# Side-chain changes in a minibinder against a calcineurin-like phosphoesterase

The starting design is a 63-residue minibinder that lays its first helix, with support from nearby strands and loops, against surface loops of a calcineurin-like phosphoesterase domain-containing protein from Corynebacterium. All structures and binding effects described here are computed predictions, not measurements.

Target sequence: MPNHAAAPILVVADIHLGRKQHGDKKTGPGIDWALDTLQRGAEAGARHLVMLGDVIDRKRFTEATYGEVTRFFARGLELFDTVVFIAGNHDVHHDLTAVIPEGVIVAKQEPQTIRTGGWALHTAAVEVDRDPRELVARFPTPIEKVPNLGLLHTSVTGEFSNNPCLPCTQEELAALGYGAWLLGHVHERITLADAPFAGWVGMGRAYLAAADGTAVQVADL

Starting binder: MRRYYLIDAADPRNYEEHYFYNDQDVYDFLDDRDIEILDWDSEHERYIVEDKDGKPGFVVEVR

Backbone model:
């Protein structure tokens, strides 16, 4: 039987569709960047997409912005075998049920494992803005013989944000023994650990998570 | 943390001092106050803002 390596996962976070650019000051990357990033990820060999929270802004939106959310996910479904949406603290201000196409896996608000394409994805969605739940202690131990990826829209300790969101510590993340942690919520790309990797994707940036056996390698797209 | 002022544009002696990590915190703070960002003034490196009553203001980092 062939031993197929798990295909890479494209991970994006904090697109904040609806935010306006103000002069030379960028406040969000926009739908054109988002769609281009999906294309680039697919061309780089990714077969799975994770939208790691805050696809839409809690306040800065119009009717057209909901259309952009639909376009983003619809394009994701055209390009990728799996599309996972993990709601962030801005997304919970919206009812996206009718906006997100069928076929997108919408993560539960409790710790869960999503098995896809030879991966084990461990995650939980935000349920409320400023979500105080300390969920990482309830995440499962790694699934044997597959790459395990932790995915959370989190402030961690809050060192880099005044808005708490699913708080935890790097020590708790590391103790679970996953191959990597990719994080949303903090808009700056900050690395908490190199091996195994733990860090925020960052607004206007994307990561590729690639399996090397059960190990996970994280690279900038 | 970096120091920011929220300044009343009509009376700049009337200001609030706040500490934020970055612009993300500035946006979150303004959202919580229903203060709209109207523009970015690149010459003075400040946000031009307006509260829900239409009162003009600035948000600027103080080095």
């Amino acid at each position: 039987m062939p031993n197929h390596a798990a295909a890479p996962i494209l991970v994006v976070a904090d697109i904040h569709l609806g935010r306006k650019q103000h002069g030379d000051k960028k406040t969000g990357p926009g739908i054109d960047w988002a769609l281009d990033t999906l294309q680039r990820g697919a061309e780089a060999g990714a077969r799975h997409l994770v939208m790691l929270g805050d696809v839409i802004d809690r306040k800065r939106f119009t009717e057209a912005t909901y259309g952009e959310v639909t376009r983003f996910f619809a394009r994701g479904l055209e390009l990728f075998d799996t599309v996972v949406f993990i709601a962030g603290n801005h997304d919970v201000h919206h009812d996206l049920t009718a906006v997100i196409p069928e076929g997108v896996i919408v993560a539960k608000q409790e710790p869960q494992t999503i098995r896809t394409g030879g991966w084990a994805l461990h995650t939980a969605a935000v349920e409320v803005d400023r979500d105080p739940r300390e969920l990482v202690a309830r995440f499962p131990t790694p699934i044997e013989k597959v790459p395990n990826l932790g995915l959370l829209h989190t402030s961690v300790t809050g060192e880099f944000s005044n808005n708490p969101c699913l708080p935890c510590t790097q020590e708790e993340l590391a103790a679970l023994g996953y191959g990597a942690w990719l994080l949303g919520h903090v808009h700056e790309r900050i690395t908490l650990a190199d091996a195994p990797f733990a860090g925020w994707v960052g607004m206007g940036r994307a990561y590729l998570a690639a399996a090397d056996g059960t190990a996970v390698q994280v690279a900038d797209l | 943390m970096r120091r920011y002022y929220l300044i009343d544009a009509a009376d700049p002696r009337n200001y609030e001092e706040h500490y934020f990590y970055n612009d993300q915190d500035v946006y979150d703070f303004l959202d919580d106050r229903d203060i709209e960002i109207l523009d970015w003034d690149s010459e003075h490196e400040r946000y031009i803002v307006e509260d829900k009553d239409g009162k003009p203001g600035f948000v600027v980092e103080v080095r």

Target residues are labelled as such, and all others belong to the binder. Early in the helix, Q24 hydrogen-bonds to the backbone of target H185 and H187, while D25 and the loop residue Y21 lie along the target's E159–N162 stretch. Farther on, D31, D32 and D34 form salt bridges with a basic patch, target R58, K59 and R60. D23, W40 and Y47 gather around target K25, and I37 rests on target H22.

Each variant is made from the best design so far, called the parent.

## 1. D34Y

D34Y is predicted to bind about as well as the parent. The loop aspartate pairs with target K59, whereas tyrosine finds no lasting partner, which suggests that this salt bridge adds little. The parent is kept.

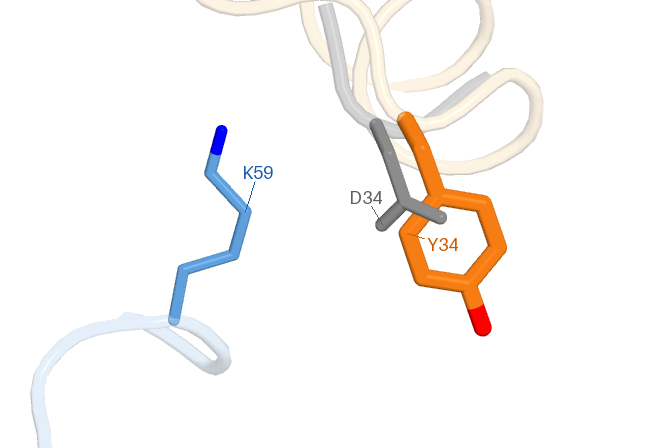
D34Y beside target K59, with the old side chain in gray, the new one in orange and the target in blue. Dashes in these pictures mark polar contacts in a single prediction; the discussion ignores those that don't recur across predictions.

## 2. I35W, F58Y and E61R

Placing I35W, F58Y and E61R in the parent shifts predicted binding unfavorably. None of these loop and strand positions is in steady contact with the target beforehand, and the variant cannot be placed reliably, so contacts do not explain the loss. The changes are dropped.

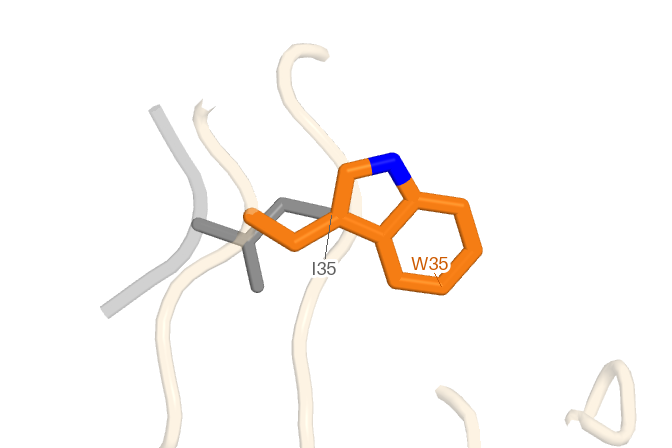
I35W, with no target residue near enough to draw.

## 3. D34E

The modelled interface with D34E is likely on a par with the parent's. Glutamate keeps the charge but loses the salt bridge to target K59, and the backbone hydrogen bond from D31 to that lysine also disappears. The pairing again looks dispensable, and the parent stays.

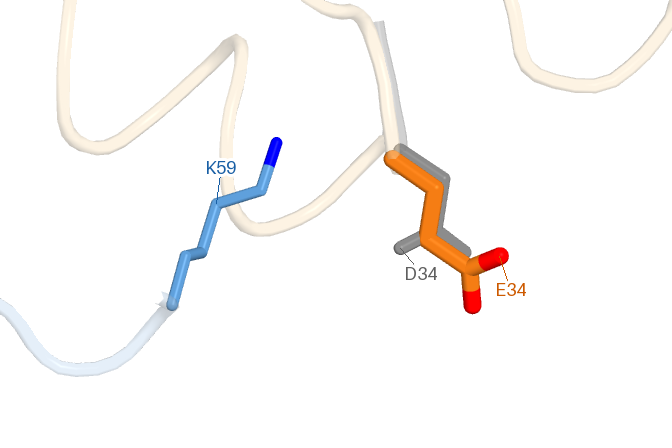
D34E beside target K59.

## 4. H18Y, Q24N and F58Y

Against the parent, H18Y, Q24N and F58Y together give weaker predicted binding. Only Q24 has steady contacts in the parent, with target H185 and H187. Shortening it may disturb them, but the variant's placement is uncertain and the strand changes could share the blame. None is kept.

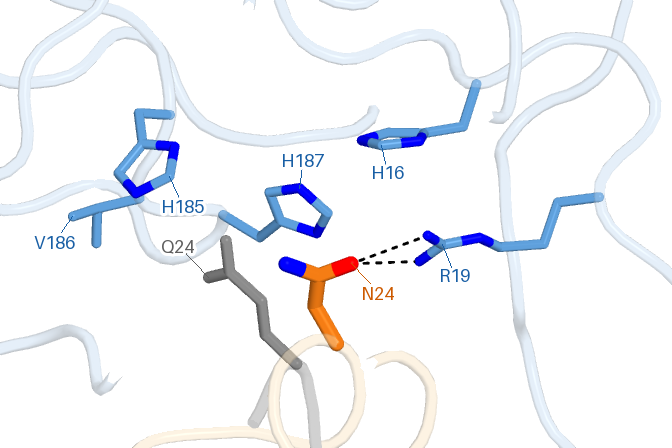
Q24N among target H16, R19, H185, V186 and H187.

## 5. I37Q, D39Q and W40Y

Introducing I37Q, D39Q and W40Y lowers predicted binding sharply. In the parent's third strand, I37 rests on target H22, D39 grazes target H22 and G23, and W40 lies against target K25. The variant has no dependable bound arrangement. Loss of nonpolar surface is a plausible cause, though no single change is isolated, and the set is discarded.

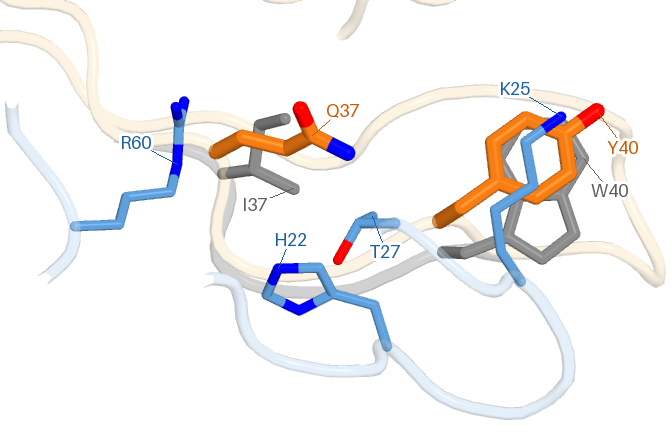
W40Y and I37Q, overlaid on the parent's pose, with target H22, K25, T27 and R60.

## 6. D25T

The computed interface with D25T is likely worse than the parent's. This helix aspartate sits against target S161 and N162 and hydrogen-bonds to both backbone and side chain of the latter. Neutral, β-branched threonine may suit those bonds and the helix less well, although its own contacts cannot be assigned with confidence. D25 stays.

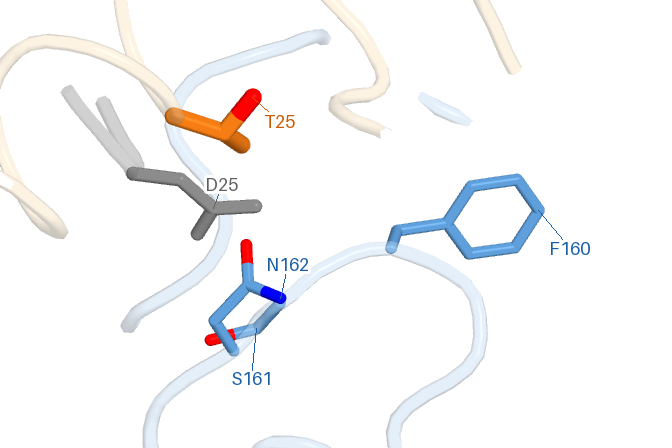
D25T near target F160, S161 and N162.

## 7. L30M

L30M is predicted to bind more strongly than the parent. Leucine at this helix position makes no steady target contact, while methionine just brushes target R60. Y27 and I37 now also lean on that arginine, so the flexible, unbranched side chain may help mostly by letting other residues settle around it. This variant becomes the parent.

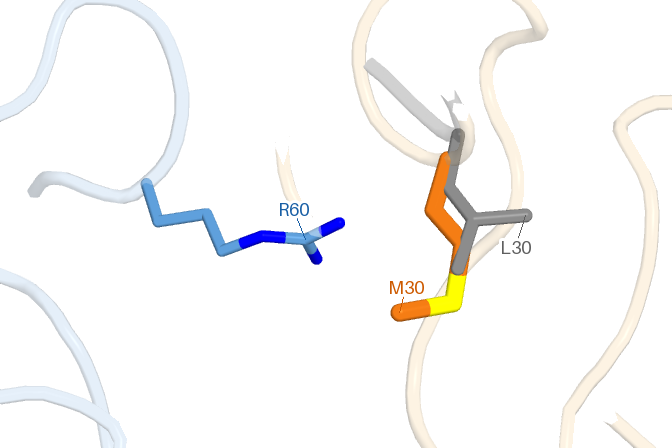
L30M beside target R60.

## 8. F20N

F20N, placed in the parent, shifts predicted binding very unfavorably. F20, in the second strand, only skims target N162, and the variant cannot be positioned reliably. So light a contact hardly explains the loss; the ring may instead support the binder's own fold. F20 is retained.

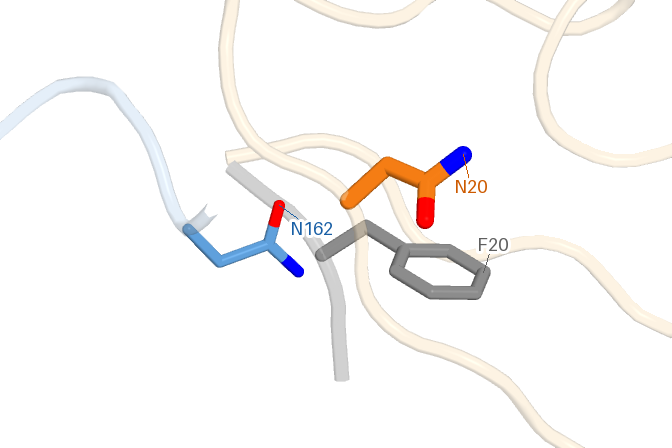
F20N beside target N162.

## 9. Y27N

The modelled interface with Y27N is likely far better than the parent's. Tyrosine lies against target T27 and R60 without hydrogen-bonding to either. Asparagine stays against target R60 and bonds to it through both side chain and backbone. Meanwhile, W40 gains contact with target H22, and I37 leaves target R60.

Arginine's guanidinium group is rich in hydrogen-bond donors, so a compact acceptor on the helix plausibly suits it better than a bulky ring. Y27N is carried forward with L30M.

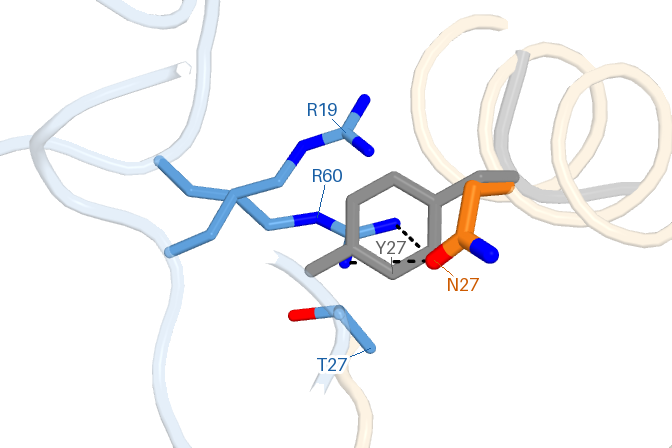
Y27N with target R19, T27 and R60.

## 10. Q24N

Relative to the parent, Q24N gives far weaker predicted binding. Glutamine reaches the backbone of target H185 and H187 and nestles against target V186 and H187. Asparagine, one methylene shorter, bonds instead to target R19 and H187, giving up the backbone bonds and the valine contact.

New contacts from Y21, N22 and N27 to target E159, E188 and T27, respectively, do not compensate. Reaching the target backbone appears to matter, and Q24 stays.

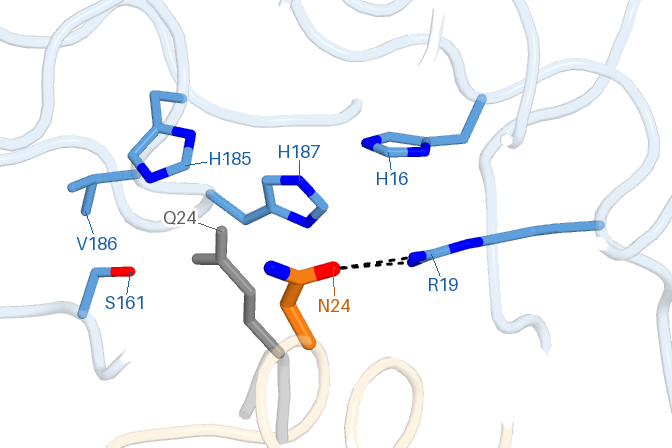
Q24N among target H16, R19, S161, H185, V186 and H187.

## 11. E50K

Putting E50K into the parent lowers predicted binding. Neither residue at this fourth-strand position holds a target contact. The backbone hydrogen bond from D31 to target K59 is lost, but that also happens with D34E at no evident cost, so the contacts leave the result unexplained. The parent is unchanged.

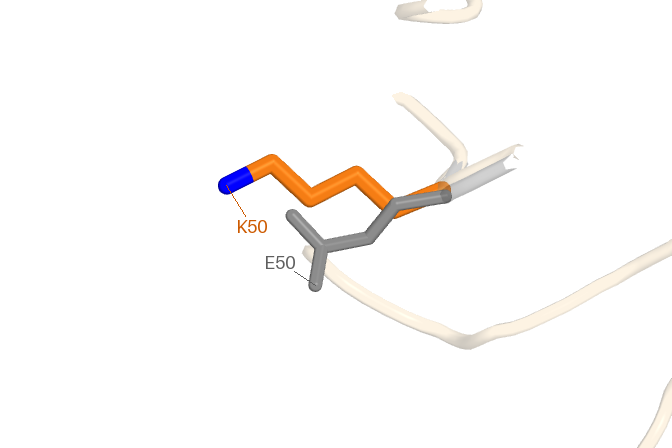
E50K, with no target residue near enough to draw.

## 12. M1R, E50K and K52P

The computed interface with M1R, E50K and K52P is likely better than the parent's. At the N-terminus, arginine turns methionine's glancing contact with target N162 into a hydrogen bond. Positions 50 and 52 remain out of steady contact. Elsewhere, the Y19 backbone bonds to target N162, D31 settles against target R60, and S42 bonds to target D24.

Because E50K alone is unfavorable, the gain presumably comes from one of the other changes or from the combination. All three are carried forward.

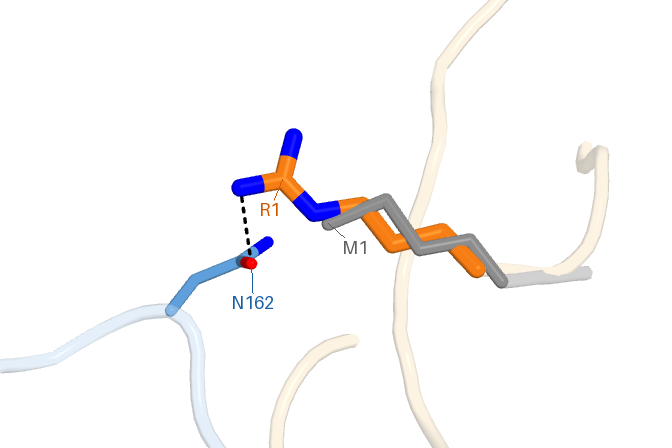
M1R beside target N162.

## 13. D23F, W40S and S42H

Compared with the parent, D23F, W40S and S42H give much weaker predicted binding. In the parent, D23 forms a salt bridge with target K25, W40 covers target H22 and K25, and S42 hydrogen-bonds to target D24. No trustworthy placement emerges for the variant. Removing both the countercharge and an aromatic surface from around the lysine is a plausible cause, but the effects cannot be separated. The set is dropped.

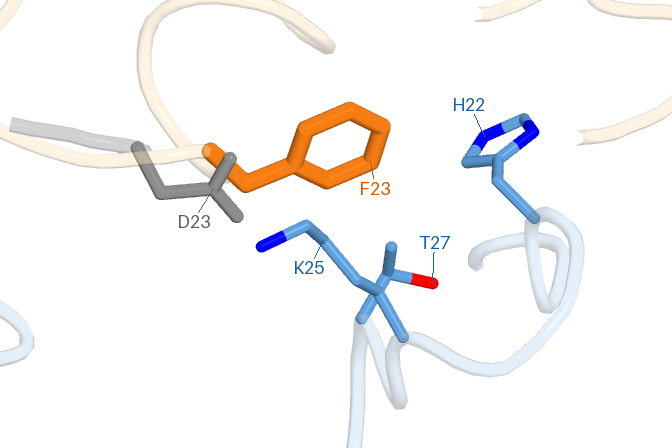
D23F with target H22, K25 and T27.

## 14. D28Q, D31E and D34S

D28Q, D31E and D34S, introduced together, shift predicted binding far below the parent's. Position 28 trades its backbone hydrogen bond to target R58 for contact with target N163. The longer E31 moves its salt bridge from target R60 to target R58, and S34 lets go of target K59.

N27 also loses all its contacts with target R60. Releasing that arginine may explain the drop, although the change responsible is unknown. None is kept.

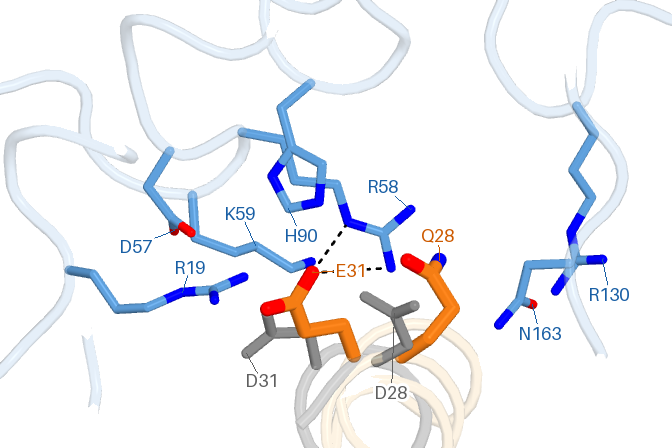
D31E and D28Q with target R19, D57, R58, K59, H90, R130 and N163.

## 15. Y21W, D28H and D31K

The modelled interface with Y21W, D28H and D31K is likely far worse than the parent's. W21 still lies along target E159–N162 and adds a hydrogen bond to target N162. H28 keeps the backbone bond to target R58 and meets target N163. K31 turns a like-charge approach to target D57 into a salt bridge, but comes close to the positive target R19.

Both position 31 and N27 lose hold of target R60. As in variant 14, new contacts seem unable to replace those with this arginine, though no change is isolated. The parent stays.

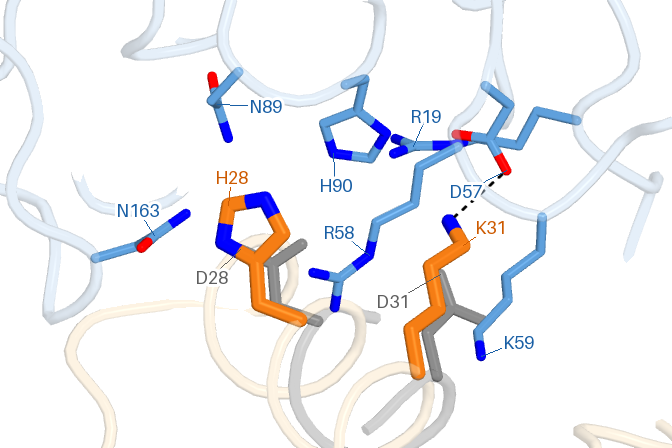
D31K and D28H with target R19, D57, R58, K59, N89, H90 and N163.

## 16. Q24F

Q24F is predicted to bind far more weakly than the parent. The phenyl ring cannot reproduce glutamine's hydrogen bonds to the backbone of target H185 and H187, and the variant has no reliable binding geometry. Together with Q24N, this suggests that the site needs both a polar tip and sufficient reach. Q24 is retained.

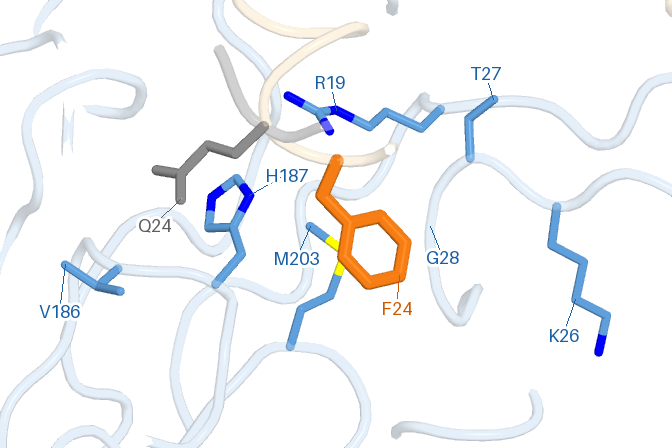
Q24F among target R19, K26, T27, G28, V186, H187 and M203.

## 17. Q24N

Q24N, placed in a parent that now carries M1R, E50K and K52P, shifts predicted binding unfavorably, though less steeply than in variant 10. Asparagine touches and hydrogen-bonds to target H187, but again misses the backbone bonds and target V186. A new salt bridge from D28 to target R58 does not make up the difference, and the change is dropped.

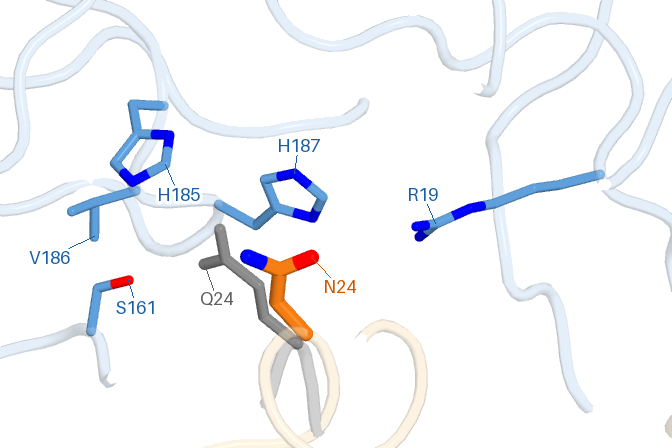
Q24N among target R19, S161, H185, V186 and H187.

## 18. Y21F

The computed interface with Y21F is likely about equal to the parent's. Either ring lies along target E159, F160, S161 and N162, suggesting that the aromatic surface does the work and the hydroxyl adds little. Y21 stays.

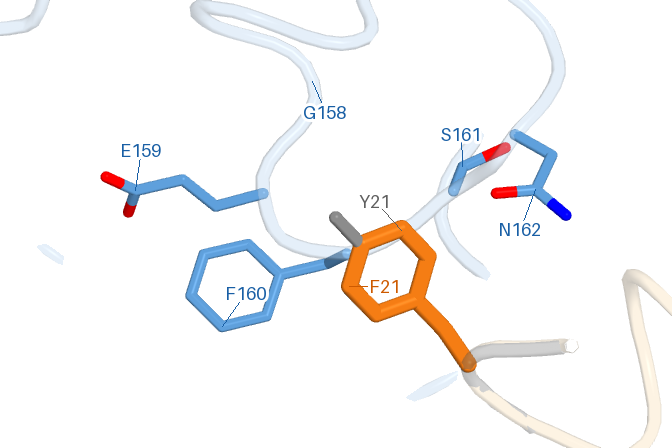
Y21F along target G158, E159, F160, S161 and N162.

## The final design and the target's preferences

The best design overall is variant 12, which carries M1R, Y27N, L30M, E50K and K52P. It is predicted to bind far better than the starting design, and its interface is modelled with confidence.

Final binder: RRRYYLIDAADPRNYEEHYFYNDQDVNDFMDDRDIEILDWDSEHERYIVKDPDGKPGFVVEVR

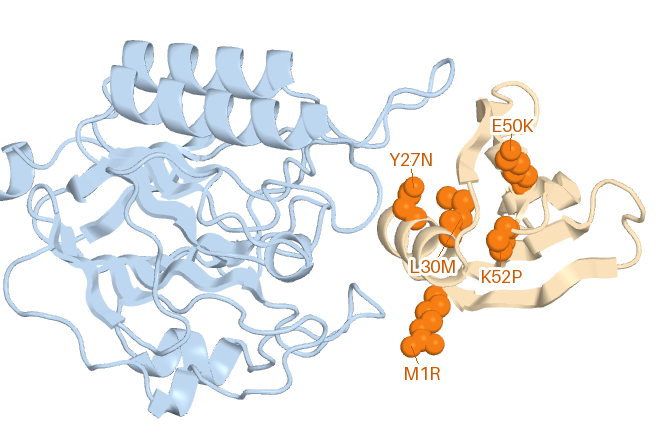
The final complex, with the target in pale blue, the binder in pale orange and side chains that differ from the start as orange spheres.

The predictions favor a helix whose polar side chains are matched in length to the target's loops. The clearest preferences are glutamine at 24 for the backbone of target H185 and H187, aspartate at 25 against target S161 and N162, and asparagine at 27, with methionine at 30, for target R60. Combined changes suggest, less firmly, keeping aspartate at 31 for the same arginine, acidic D23 and aromatic W40 around target K25, and nonpolar I37 on target H22. Either tyrosine or phenylalanine serves at 21, and the salt bridge at 34 appears optional.

The predictions disfavor a shorter or aromatic side chain at 24, threonine at 25, and asparagine in place of F20, even though that ring scarcely meets the target. They also disfavor combinations that gain contacts elsewhere while releasing target R60.